Mutating a minibinder against a Clostridium DUF4318 protein

The target is a DUF4318 domain-containing protein from Clostridium, possibly represented here by a single domain. Its binding site combines a hydrophobic N-terminal helix, exposed strands and a second helix bearing aromatic and charged side chains.

Target sequence: MSEGFFAKLLKKGFDVELDEKPSDREEFFIEIEKYCAKEYFKFEFIQRTKPAIISINDVTYKCELVQKGRSGWFLDFKEI

Starting minibinder, 79 residues: QNFIQGLSRRELIELMREMLPIMRALVRRSGLGREARRQLRRLERRFERAEGEPIRELRRFAQAVAITLRQFIRRAAAQ

Predicted structure:
């Protein structure tokens, strides 16, 4: 694995693939909670809005629901 | 572009095999504490079973490993 892989992985944001589009605002929050709980991340919503503001392992992110191409829906987290 | 989304199963496994030792070295060398050691052990145990997971779950797990590595790097740098 070359050096370039780590540079890409260490960017200030990440995406999490969803199985399907959340049906409403509450399902969006539930999907965020599910991922954090499954991965045993410490998390806290700072703002339950869309986009959401959430602390994950003491780092603050803006989280949006995004569609990428024709293939699927993602939670897009960007460090703020 | 989502880097992890473009990786094959083999590439995802190899990526995590590279990340986990780096995380272990950070925990040991930087003294990140008991919580960090617990997090790492959990990831290592799950990785032992990773080849049996559906590809979408494997991608989600690889993403979590990368997030944790970045957090360990940040904590080590803050000391």
């Amino acid at each position: 694995m070359s050096e370039g892989f780590f540079a890409k992985l260490l960017k200030k944001g990440f995406d999490v693939e969803l199985d399907e589009k959340p049906s409403d605002r509450e399902e969006f929050f539930i999907e965020i909670e599910k991922y954090c709980a499954k991965e045993y991340f410490k998390f806290e919503f700072i703002q339950r809005t869309k986009p959401a503001i959430i602390s994950i392992n003491d780092v603050t992110y803006k989280c949006e629901l995004v569609q990428k191409g024709r293939s699927g829906w993602f939670l897009d987290f960007k460090e703020i | 572009q989502n880097f992890i989304q473009g990786l094959s199963r083999r590439e995802l496994i190899e990526l995590m095999r590279e990340m986990l030792p780096i995380m272990r070295a950070l925990v040991r060398r930087s003294g990140l504490g008991r919580e960090a050691r617990r997090q790492l052990r959990r990831l290592e145990r799950r990785f032992e079973r990773a080849e049996g997971e559906p590809i979408r779950e494997l991608r989600r797990f690889a993403q979590a490993v990368a997030i944790t590595l970045r957090q360990f790097i940040r904590r080590a740098a803050a000391q």

All structures and binding outcomes here are computed predictions, untested by experiment. Each step mutates the baseline, the best binder design so far.

1. The first step is R56->K/R74->K, both in helix 3. R56 forms salt bridges with target E17 and D19, while R74 pairs with target E79 and rests on V59. Incorporating both mutations is not predicted to alter affinity, so the baseline stays. The lysines lose the D19 and V59 contacts but still pair with E17 and E79, and new hydrogen bonds elsewhere may compensate.

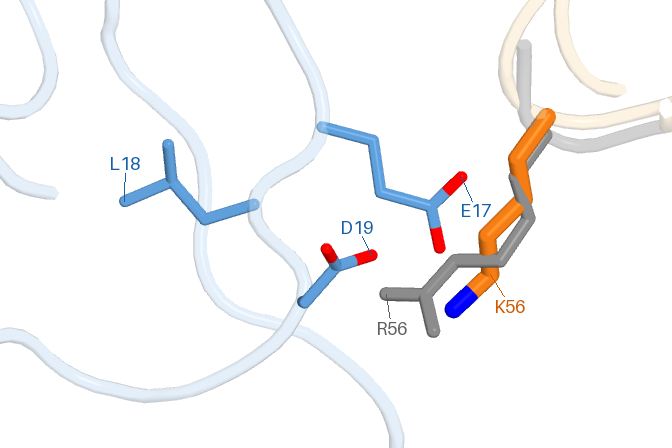
R56->K beside target E17, L18 and D19, with the old side chain gray, the new one orange and target residues blue. Each close-up shows one of several predicted models, with close polar atoms joined by dashes; the text follows the consensus of the predictions, so the two can differ.

2. E18->F replaces a helix 1 glutamate that lies against target M1. Against the baseline, predicted binding is a tie. The ring reaches target F6 as well as M1, but binder I4 and L69 lose hydrophobic contacts, which may cancel the gain.

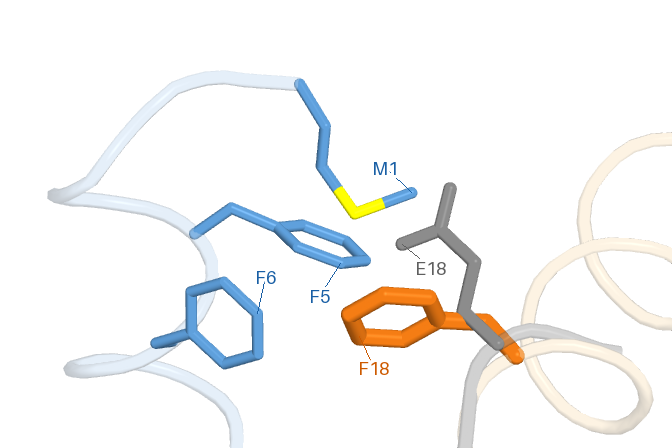
E18->F near target M1, F5 and F6.

3. F3->P changes an N-terminal loop residue that touches target F5 and L9. If the binder takes on this mutation, its engagement is predicted to be enhanced, and the variant becomes the baseline. Proline keeps both contacts and adds target K8, while binder N2 gains hydrogen bonds to target D15. Proline's restricted backbone may hold the loop in a useful shape, outweighing the contacts that binder I22 and L69 lose with target F6.

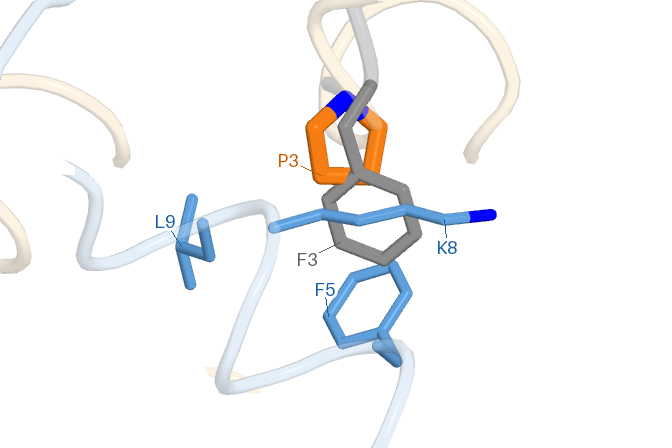
F3->P beside target F5, K8 and L9.

4. L15->A shortens a helix 1 side chain that now contacts target M1, F5, F6 and L9. Incorporating it is expected to leave affinity about the same, and leucine stays. Alanine reaches only M1 and F5; a new hydrogen bond from binder Q71 to target Y61 may offset the lost packing.

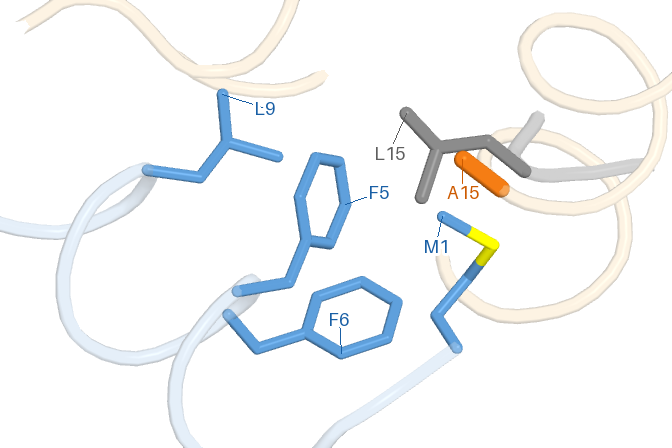
L15->A among target M1, F5, F6 and L9.

5. E11->A removes a helix 1 charge that only grazes target M1. In modelled binding, variant and baseline are level. Alanine is just as peripheral, suggesting that this position contributes little to the interface.

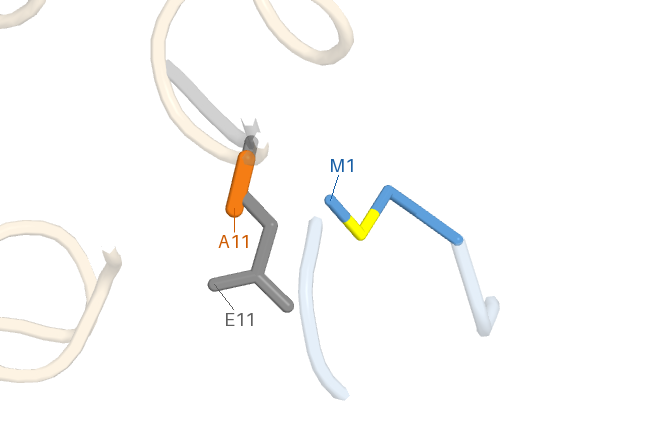
E11->A near target M1.

6. N2->F replaces the loop asparagine that hydrogen-bonds to both the backbone and side chain of target D15. With this mutation, predicted engagement is impaired, so asparagine stays. The ring still lies against D15, but the hydrogen bonds disappear and several other contacts shift. The likely cause is that phenylalanine cannot supply the amide's polar interactions.

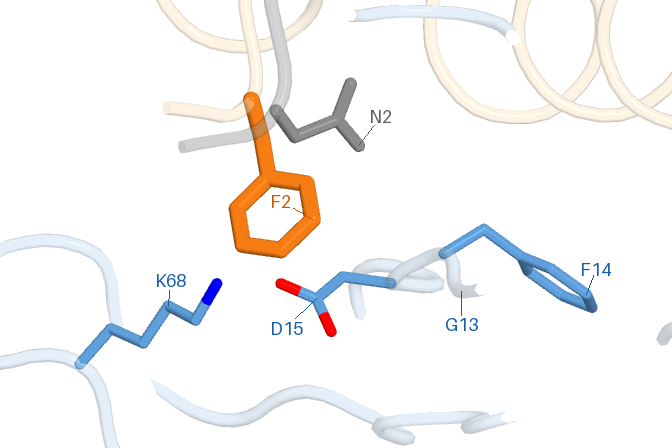
N2->F with target G13, F14, D15 and K68.

7. R56->K, now alone, changes the arginine that bridges target E17 and D19. Incorporating it leaves computed affinity essentially unaltered, and the baseline stands. Lysine pairs only with E17, as in step 1, so a positive charge beside that glutamate may be sufficient.

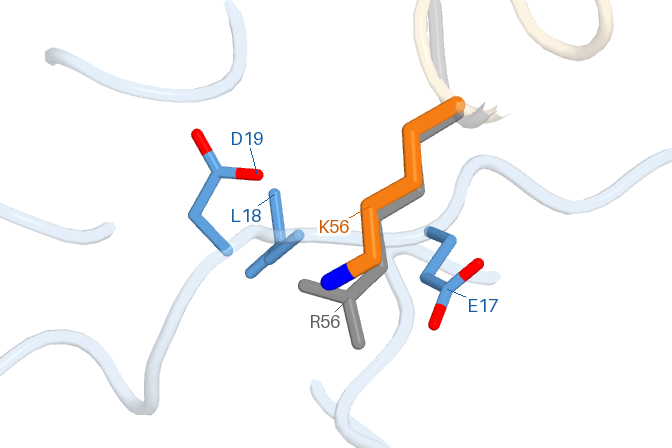
R56->K next to target E17, L18 and D19.

8. Q71->F replaces a helix 3 glutamine that hydrogen-bonds to target N57 and the backbone of I56. The binding prediction favors neither variant nor baseline. Phenylalanine settles against target I56, N57 and V59, apparently exchanging hydrogen bonds for packing of similar value.

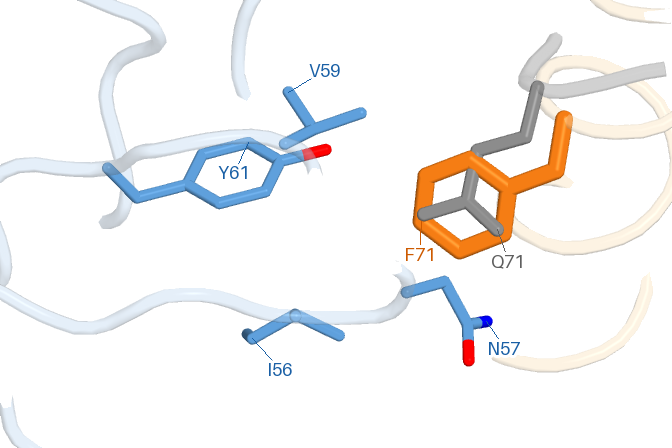
Q71->F beside target I56, N57, V59 and Y61.

9. L15->I moves the branch point of the side chain touching target M1, F5, F6 and L9. If the binder adopts it, engagement is expected to be preserved, and the baseline is unchanged. Like alanine, isoleucine loses F6 and L9 while binder Q71 gains a hydrogen bond to target Y61, so the same compensation may apply.

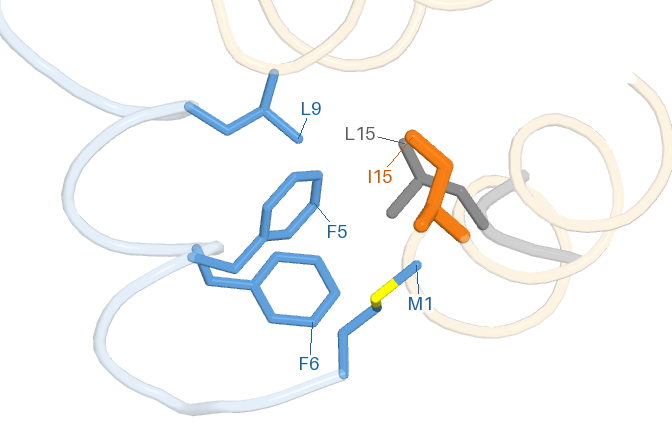
L15->I among target M1, F5, F6 and L9.

10. Q1->D/Q71->Y alters the first residue, which brushes target K11, and the glutamine bonded to target I56 and N57. Incorporating the pair is not predicted to shift affinity, and neither is kept. D1 remains marginal, while Y71 loses the hydrogen bonds but rests on N57. Ring packing again seems an adequate substitute.

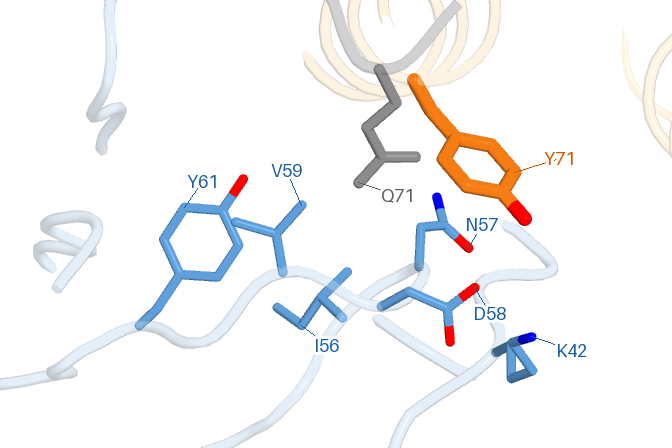
Q71->Y with target residues including I56, N57, V59 and Y61.

11. Q5->R/P54->S changes two loop residues: Q5 leans on target F74, and P54 has no consistent target contact. Compared with the baseline, modelled binding comes out even. R5 still meets F74 and S54 finds no steady partner, which probably explains the small effect.

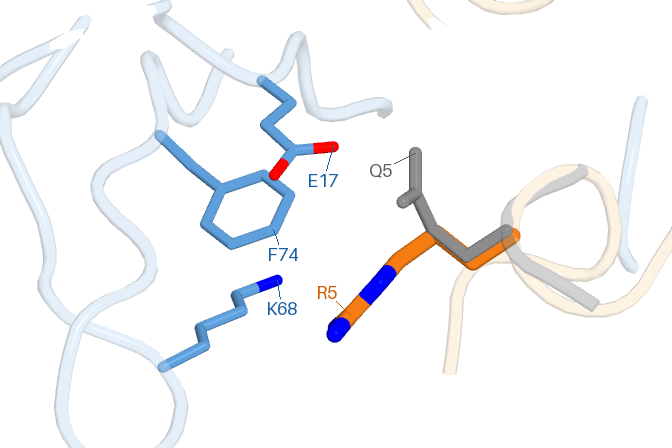
Q5->R near target E17, K68 and F74.

12. I67->V trims one carbon from a helix 3 residue seated against target F14 and F41. With this mutation, computed engagement is enhanced, and it joins the baseline. Valine keeps both aromatic partners. Elsewhere, binder Q39 and R56 gain hydrogen bonds to target N57 and the L18 backbone, respectively, and binder Q71 reaches target V59. The smaller side chain may let the helix settle more snugly.

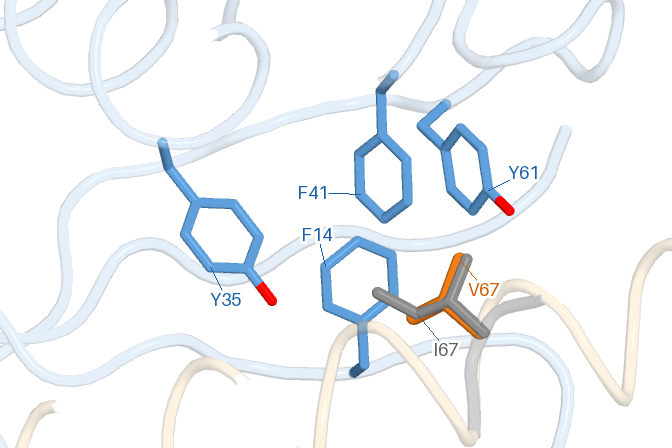
I67->V among target F14, Y35, F41 and Y61.

13. E11->F/E18->Y replaces two helix 1 glutamates that now only skim target M1 and, for E18, F6. Incorporating both rings is expected to make little difference to affinity, so the glutamates stay. Y18 contacts target F6 and F11 remains peripheral, while binder L7 loses target M1. As in step 2, added packing may be offset nearby.

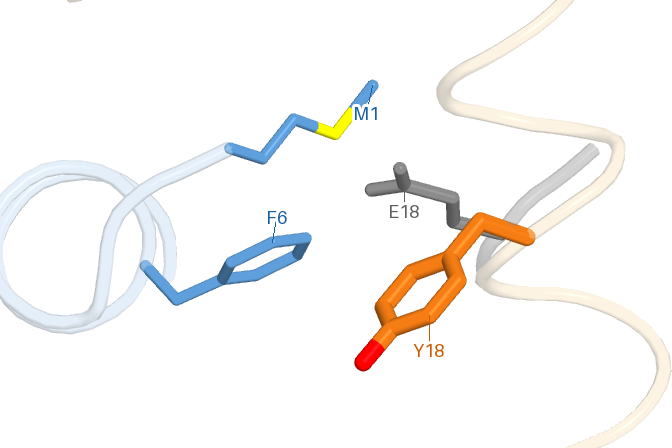
E18->Y beside target M1 and F6.

14. Q1->K/P3->H changes the glutamine that grazes target K11 and the proline lying against target F5, K8 and L9. In predicted binding, the advantage goes to the baseline. K1 only brushes target D15 and K68, H3 loses L9, and binder N2 loses its bond to the D15 side chain. Removing proline plausibly unsettles the loop, although the two mutations are not tested separately.

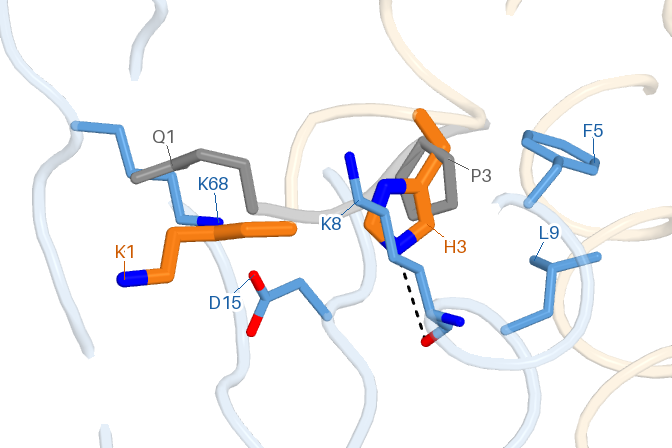
Q1->K/P3->H with target F5, K8, L9, D15 and K68.

15. R74->L replaces the arginine that touches target V59 and pairs with E79. If the binder takes on leucine, modelled engagement is preserved, and the baseline holds. Leucine hardly reaches E79 and no longer contacts V59. The salt bridge may be worth little, as is common for ion pairs exposed to water.

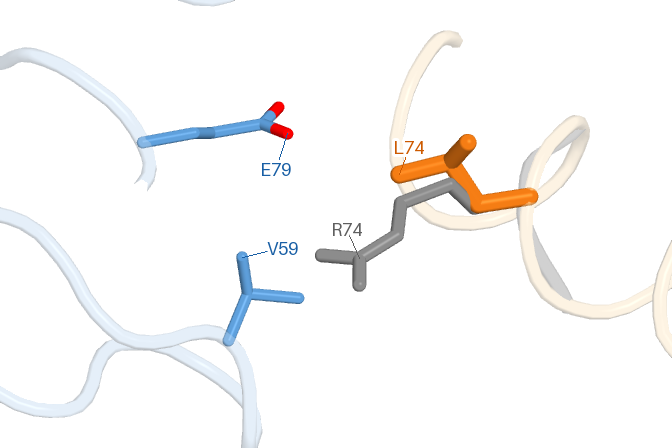
R74->L near target V59 and E79.

16. N2->Y/L7->K alters two loop residues: N2 hydrogen-bonds to target D15, and L7 covers target M1 and F5. Incorporating them is predicted to reduce affinity, so both are discarded. Y2 has no stable target contact, K7 keeps only F5, and binder L15 loses target F6. Losing the D15 bonds fits step 6, but a charge beside the hydrophobic helix may also contribute.

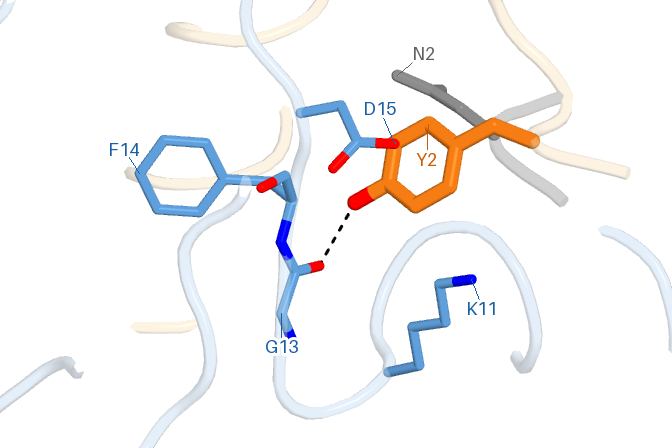
N2->Y with target K11, G13, F14 and D15.

17. M19->L/R42->W changes a helix 1 methionine that scarcely reaches target F6 and L9, and a helix 2 arginine resting on target Y40. The computed binding advantage goes to the variant, which becomes the baseline. L19 sits against F6, and W42 spans target E39 and Y40. Either packing gain, or both, could be responsible.

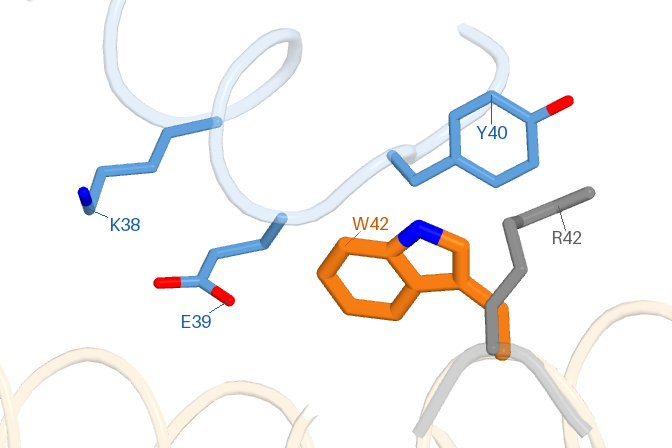
R42->W beside target K38, E39 and Y40.

18. R74->Q neutralizes the residue that contacts target V59 and forms a salt bridge with E79. With glutamine, engagement is predicted to be preserved, and arginine stays. Q74 loses V59 and hydrogen-bonds to E79. Together with the lysine and leucine variants, this suggests a tolerant position.

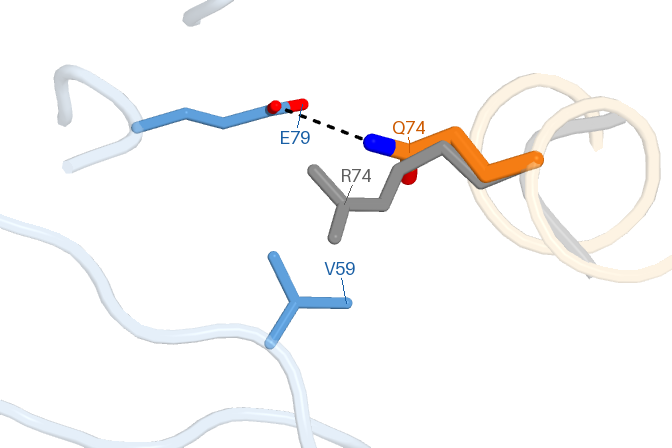
R74->Q near target V59 and E79.

The best design carries F3->P/M19->L/R42->W/I67->V. It is predicted to bind far better than the starting design, and its interface is modelled with confidence.

Final sequence: QNPIQGLSRRELIELMRELLPIMRALVRRSGLGREARRQLRWLERRFERAEGEPIRELRRFAQAVAVTLRQFIRRAAAQ

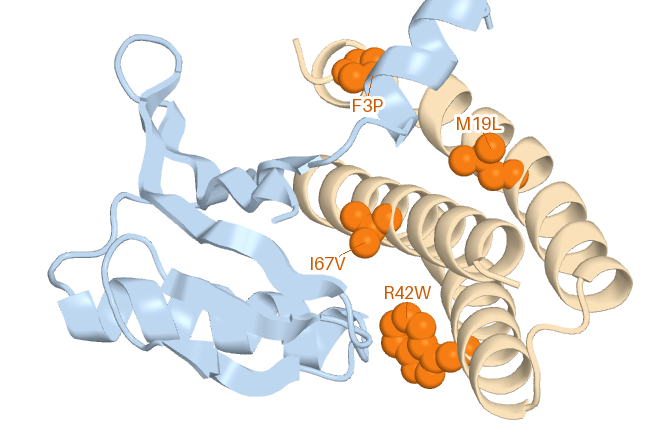
The final complex, with the target pale blue, the binder pale orange and side chains that differ from the start as orange spheres.

Against this target, the predictions favor a binder loop with asparagine at position 2, hydrogen-bonded to target D15, and proline at position 3, against target F5, K8 and L9. They prefer compact valine to isoleucine at position 67, facing target F14 and F41. Leucine at 19 and tryptophan at 42 are favored as a pair, covering target F6 and the E39 and Y40 surface. Binder R59, R60 and R70 complement target E17, D19 and E79, although no step tests them.

The changes to avoid, according to the predictions, lie in the N-terminal loop: aromatic rings at position 2 and, less certainly because they come with other mutations, histidine at 3 or lysine at 7. Binder positions 5, 11, 15, 18, 54, 56, 71 and 74 accept the replacements tried without a predicted gain, so an extra contact alone is not enough to expect tighter binding.